Editing a nanobody against Burkholderia Imm1

The target is the immunity protein Imm1 from Burkholderia, or possibly one domain of it. The site of interest lies mostly on beta strands, where aliphatic and aromatic side chains sit among serines and acidic residues.

Target sequence: MQTVKIIKERYIGNRSEITEQQYCDAAQVISAVGEMNGKSCTSVVFSTDEETVFSAGGGDDNRYVAFLAIATDDAFFTLIDPDKPEEECVDLVVGGQRGSYPLRQCVDRETVIQAALHFCHFGKPDPSLNWQEG

Starting nanobody (VHH), 120 residues: QVQLVESGGGMVQPGGSLRLSCAASGFKLFLYEMSWVRRAPGKGPEWVSDIVGRSGIIYYADSVKGRFTISRDNAKNTLYLQMNSLKPEDTALYYCVKSPPLMRGSPKSWGQGTQVTVSS

All structures and changes in binding described here are computed, not measured. Residues are numbered sequentially along each chain, not by an antibody scheme. Each candidate is made from, and compared with, the best design so far, called the baseline.

1. Could R54H+M103I+R104H boost binding? The starting nanobody has no reliable pose on the target, so its R54 (CDR2), M103 and R104 (CDR3) have no known partners. No, the edits are predicted to reduce binding. They remove two positive charges and introduce a branched side chain, but the pose stays uncertain and no contact explains the loss.

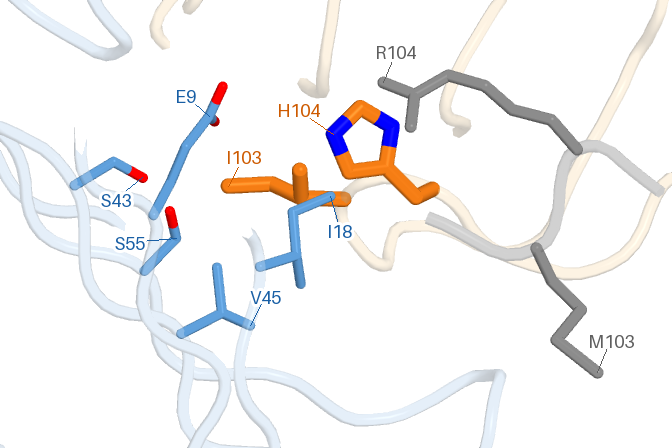
M103I+R104H near target E9, I18, S43, V45 and S55, with the old binder overlaid on the new pose, old side chains gray, new ones orange and target residues blue. Dashes in these pictures mark polar contacts in a single prediction; the description keeps to bonds found in a majority of the models.

2. Is G53M+I57H+P101S tolerated without loss of affinity? None of these CDR2 and CDR3 residues has an assignable contact. No, predicted affinity falls. Replacing glycine and proline may alter the shapes the loops can adopt, though no dependable pose supports that idea.

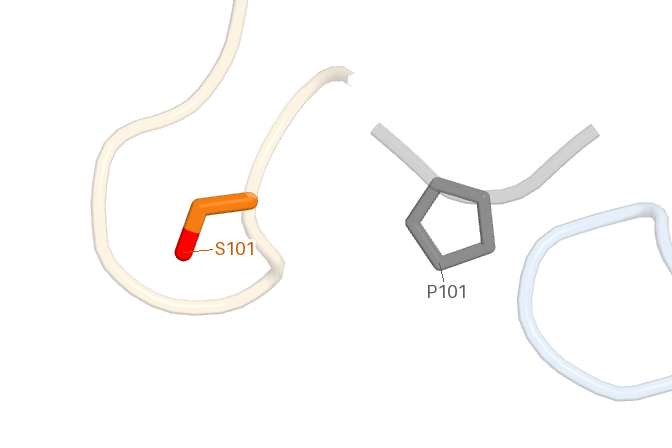
P101S, with no target residue close enough to draw.

3. Say we engineer R54Y+G105R into the binder, at two loop positions without known partners. Gain, loss or no real change? A predicted loss. The edits in effect move a positive charge from CDR2 to CDR3, but the placement remains unresolved, as does the cause.

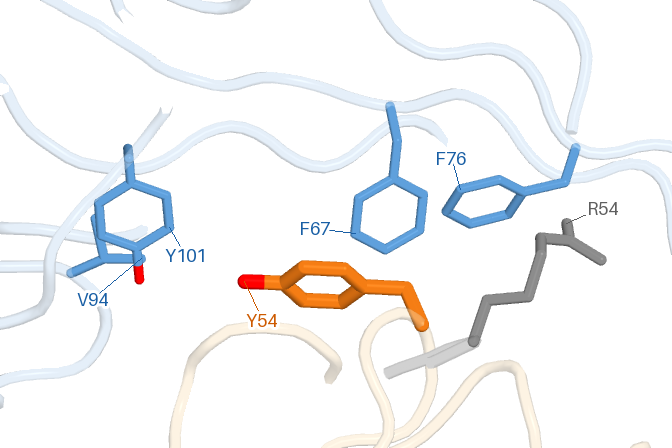
R54Y near target F67, F76, V94 and Y101.

4. Where does R54A belong: stronger binder, weaker binder or no change? It trims a long, charged side chain of unknown contacts to a methyl group. Weaker binder, by prediction. This lone edit suggests that arginine offers something alanine lacks, although the uncertain pose cannot show what.

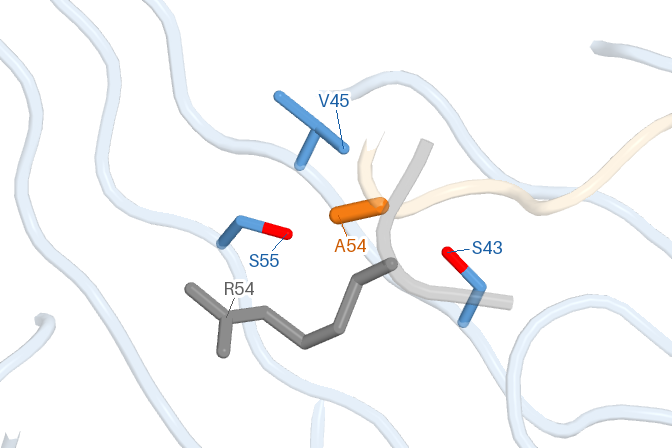
R54A near target S43, V45 and S55.

5. How does binding shift, if at all, with R54L+S55N+R104Y? The original residues have no established partners. It is predicted to shift downward. Trading two arginines for more hydrophobic residues, with asparagine replacing serine, yields no settled pose from which to read a reason.

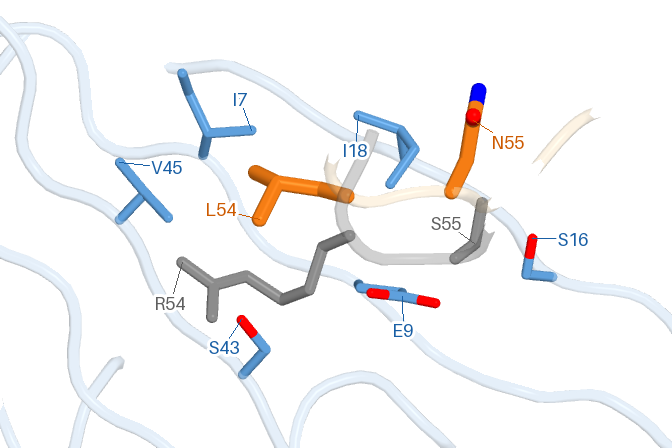
R54L+S55N near target I7, E9, S16, I18, S43 and V45.

6. Does R104T gain or lose affinity against the baseline? What this CDR3 arginine touches is still undefined. It loses predicted affinity. Threonine cannot be placed reliably either, though losing a positive charge might be unhelpful against an acidic target.

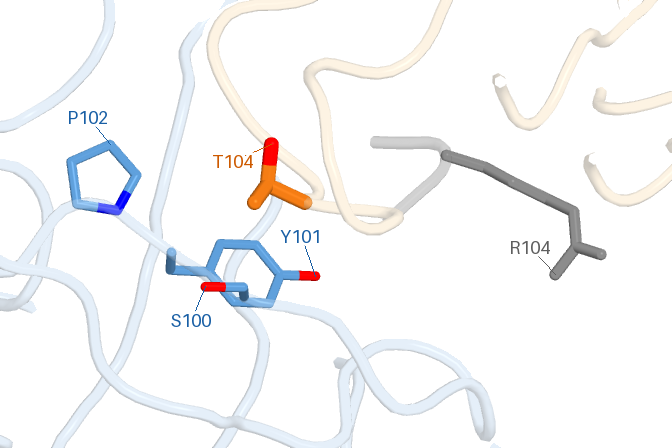
R104T near target S100, Y101 and P102.

7. Could M103I alone strengthen binding? The methionine has no trustworthy contacts to compare. No, binding is expected to weaken. Isoleucine is also hydrophobic but branches close to the backbone, so shape may matter, a guess that the unsettled pose cannot test.

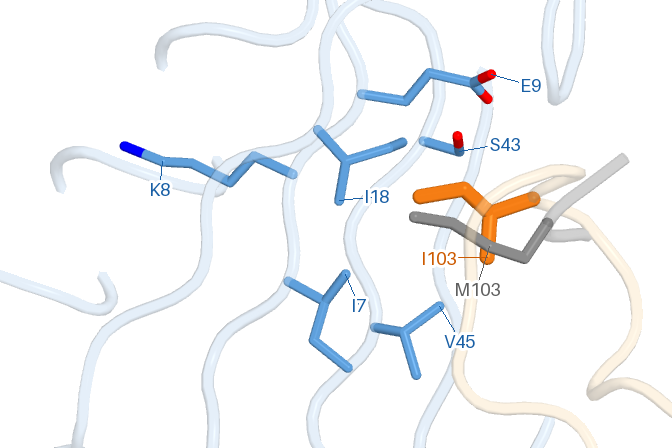
M103I near target I7, E9, I18, S43 and V45.

8. Is P101I tolerated at a CDR3 position with no defined partner? No, some computed affinity is lost. Removing the proline ring may loosen the loop, but there are no reliable contacts to explain the result.

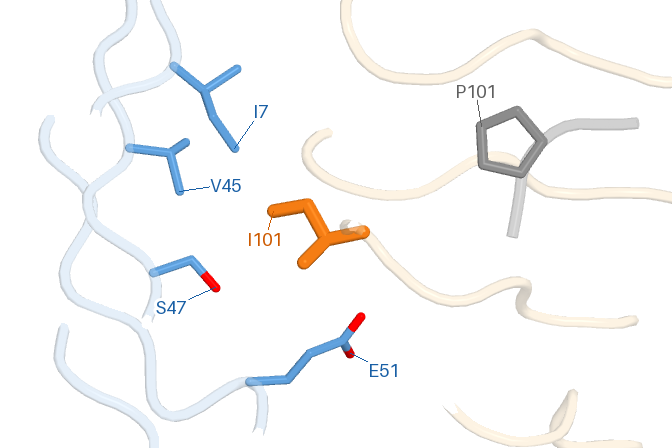
P101I near target I7, V45, S47 and E51.

9. Say we introduce L102D, replacing a CDR3 leucine whose contacts are unresolved. Gain, loss or no real change? A modelled loss. The pose is again uncertain, but a carboxylate is costly to bury and could be repelled by the target's acidic residues.

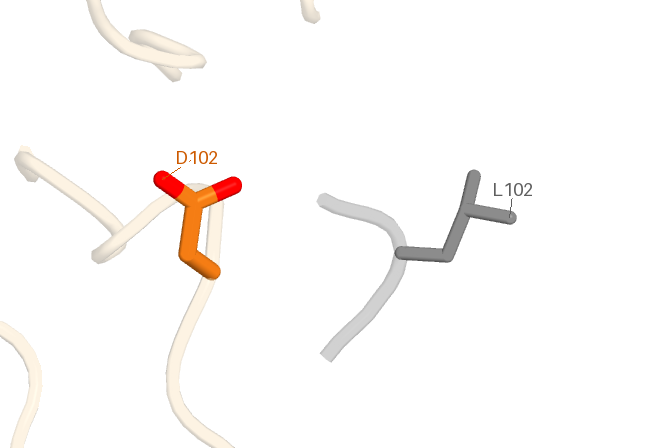
L102D, with no target residue within drawing range.

10. Which bin fits Y59N: stronger, weaker or unchanged? The CDR2 tyrosine has no assignable partner. Much stronger, by prediction, and this candidate becomes the baseline. The nanobody now takes a well-defined pose, with N59 resting against target G99 and hydrogen bonding to the backbone of target S100. A short amide probably fits against this strand better than a bulky ring.

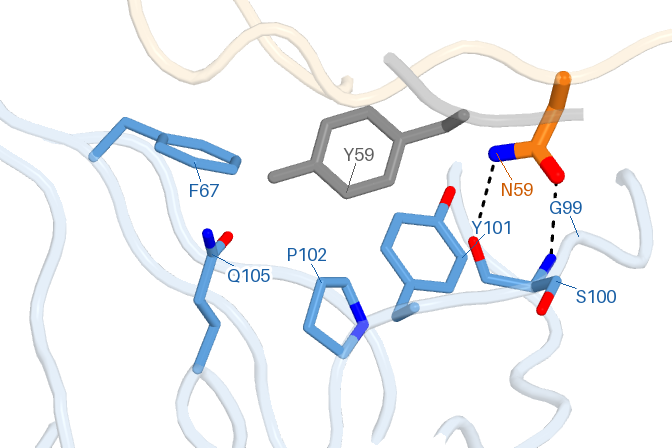
Y59N near target F67, G99, S100, Y101 and P102.

11. How does binding shift with R54Q+I57Y? In the baseline, R54 lies against target F76 and G134, while I57 nestles among target F67, Y101, P102 and Q105. Predicted binding drops sharply, and the defined pose is lost. Tyrosine may crowd the space that isoleucine fills, and glutamine may cover less surface than arginine, but their effects cannot be separated.

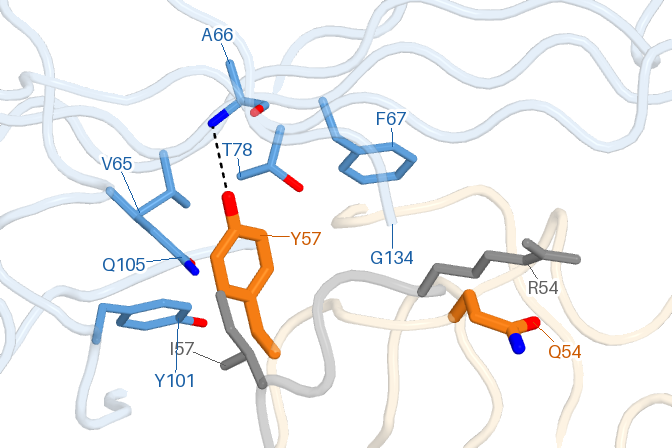
R54Q+I57Y near target F67, T78, Y101, Q105 and G134.

12. Does F30K+G53I gain or lose affinity? F30 in CDR1 leans on target D74, and G53 only grazes target F76. It loses a great deal of predicted affinity. K30 forms a salt bridge with target D74, but I53 finds no lasting partner and binder R54 parts from target G134. Bulk in place of glycine may distort CDR2, and a salt bridge need not repay the loss of aromatic packing.

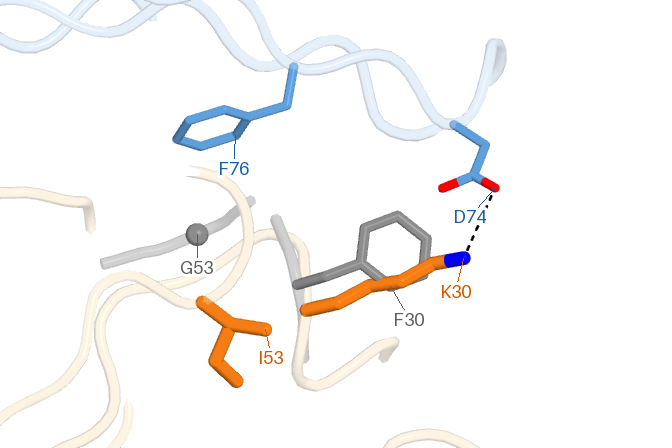
F30K+G53I near target D74 and F76.

13. Could P101L boost binding? P101 sits against target V53, and its backbone hydrogen bonds to target S55. No, it is predicted to reduce binding severely, leaving no dependable pose. In this version of CDR3, proline may help hold the loop in a shape that fits the site.

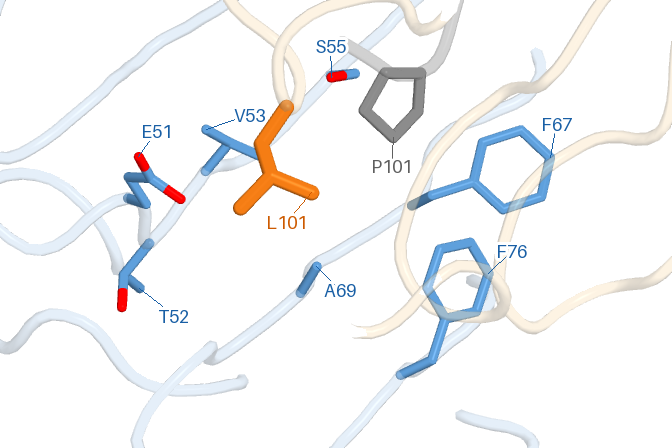
P101L overlaid on the earlier pose, near target E51, V53, S55, F67 and F76.

14. Is P100L+G105S tolerated without loss of affinity? P100 touches target V45, and the G105 backbone hydrogen bonds to target E9 and S16. Yes, and predicted affinity even improves greatly, so both edits join Y59N in the baseline. L100 now meets target V53, and S105 rests against and hydrogen bonds to target E9, although binder R104 leaves target Q97. Leucine against valine and a hydroxyl beside a carboxylate are both plausible sources of the gain.

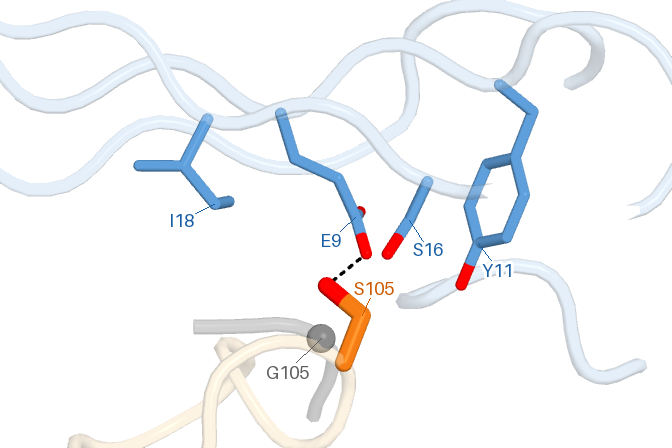
G105S near target E9, Y11, S16 and I18.

15. Say we engineer in R54G+N59Y+M103L. Gain, loss or no real change? R54 touches target F76 and G134, N59 engages target G99 and S100, and M103 spans target I7, E9, S43, V44 and V45. No real change is predicted, and the baseline stays. G54 only brushes the arginine's former partners, Y59 lies against and hydrogen bonds to target Q97, and L103 keeps target I7 and V45. Binder F30 gains target A75 and F76, and binder S55 also reaches F76, while binder W47, I57 and L102 lose target Q97, P102 and V65, respectively. The gains and losses seem to cancel.

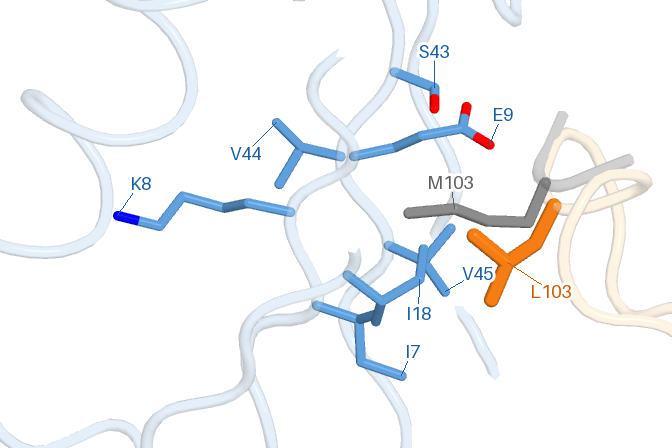
M103L near target I7, E9, S43, V44 and V45.

16. Does L102V+R104Y+S106Y sort as stronger, weaker or unchanged? L102 sits among target S55, A56, V65, F67 and V94, with a backbone hydrogen bond to target S43. R104 hydrogen bonds to the backbone of target V94, and S106 touches target I18. Far weaker, by prediction, with no reliable pose remaining. Valine may underfill the leucine's pocket, or the two tyrosines may crowd the loop, so no single edit can be blamed.

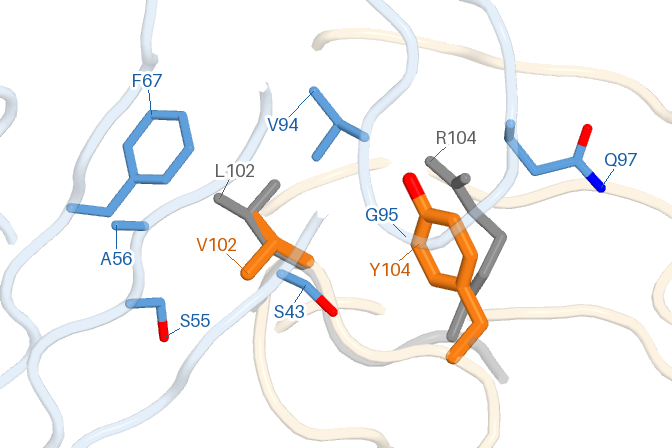
L102V+R104Y near target S43, S55, A56, F67, V94 and Q97.

17. How does binding shift with N59Y alone? The asparagine touches target G99 and bonds to the backbone of target S100. Modelled binding shifts steeply downward. Y59 makes no steady contact, binder I57 loses target Y101 and P102, and binder R54 loses target G134, although binder M103 picks up target I18. Asparagine thus appears to help seat CDR2, and the accompanying edits in candidate 15 probably compensate for its removal.

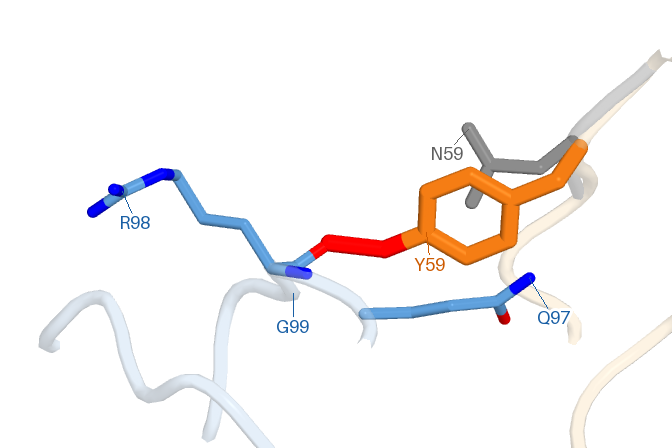
N59Y near target Q97, R98 and G99.

18. Does V52I+P101L+M103L gain or lose affinity? V52 in CDR2 touches target F67, P101 engages target V53 and S55, and M103 covers the patch around target I7 and V45. It gains predicted affinity and becomes the baseline. I52 stays on target F67, L101 keeps the proline's contacts and adds target F76, and L103 meets target I7, E9 and V45. Binder S55 also reaches target F76, while binder L102 loses target V65. Fuller coverage of the aromatic patch may explain the gain, though no edit is isolated. P101L is harmful in candidate 13, so its acceptance here probably depends on its companion edits or on the earlier P100L+G105S.

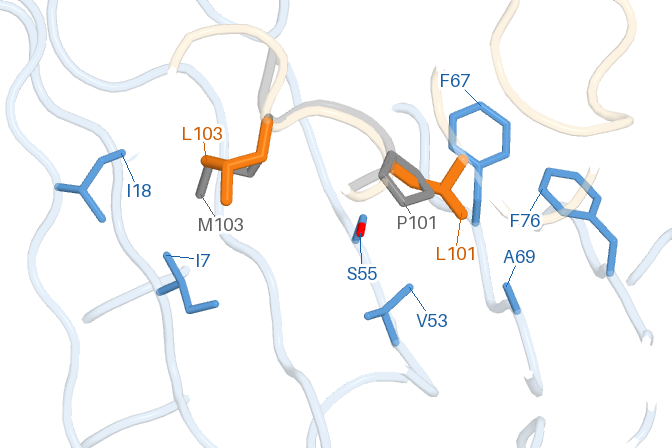
P101L+M103L near target I7, I18, V53, S55, F67 and F76.

The best design overall is candidate 18, which carries V52I+Y59N+P100L+P101L+M103L+G105S. It has a confidently modelled interface and is predicted to bind far better than the starting nanobody.

Final sequence: QVQLVESGGGMVQPGGSLRLSCAASGFKLFLYEMSWVRRAPGKGPEWVSDIIGRSGIINYADSVKGRFTISRDNAKNTLYLQMNSLKPEDTALYYCVKSLLLLRSSPKSWGQGTQVTVSS

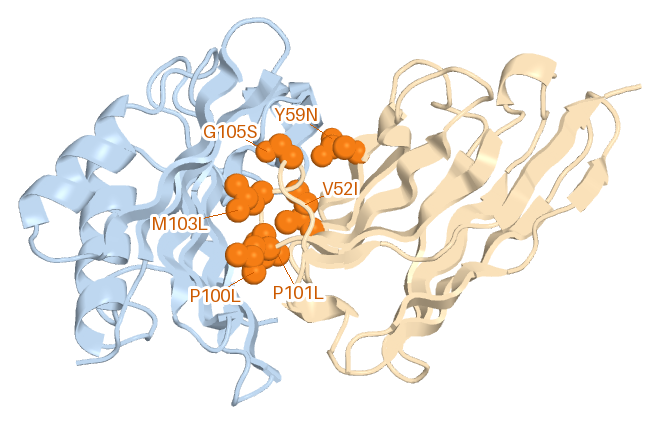
The whole final complex, with the target pale blue, the binder pale orange and side chains that differ from the start as orange spheres.

The predictions favor a hydrophobic CDR3 lying across the target's strands. Binder L100 covers target E51 and V53, L101 covers V53 and F76, L102 fits among S55, A56, F67 and V94, and L103 meets I7, E9 and V45. The backbones of L101 and L102 hydrogen bond to target S55 and S43. Around this core, the target's acids are met by lysines and hydroxyls: binder K28 pairs with D74, K98 and Y32 with E51, and S105 with E9. Binder R104 bonds to the backbone of target V94.

In CDR2, the clearest preference is for asparagine at 59, bonding to the backbone of target S100. The favored design also sets isoleucines at 52 and 57 against target F67, and the long R54 side chain against target F76 and G134.

The predictions disfavor restoring tyrosine at 59 by itself, placing aspartate at 102, and making the lone edits R54A, P101I, M103I or R104T in the starting design. Combinations that add bulk at 53 or 57, or shorten 102, also fare poorly, though individual blame is uncertain. Leucine at 101 is favored only alongside other edits, so each side chain is best judged within the loop that surrounds it.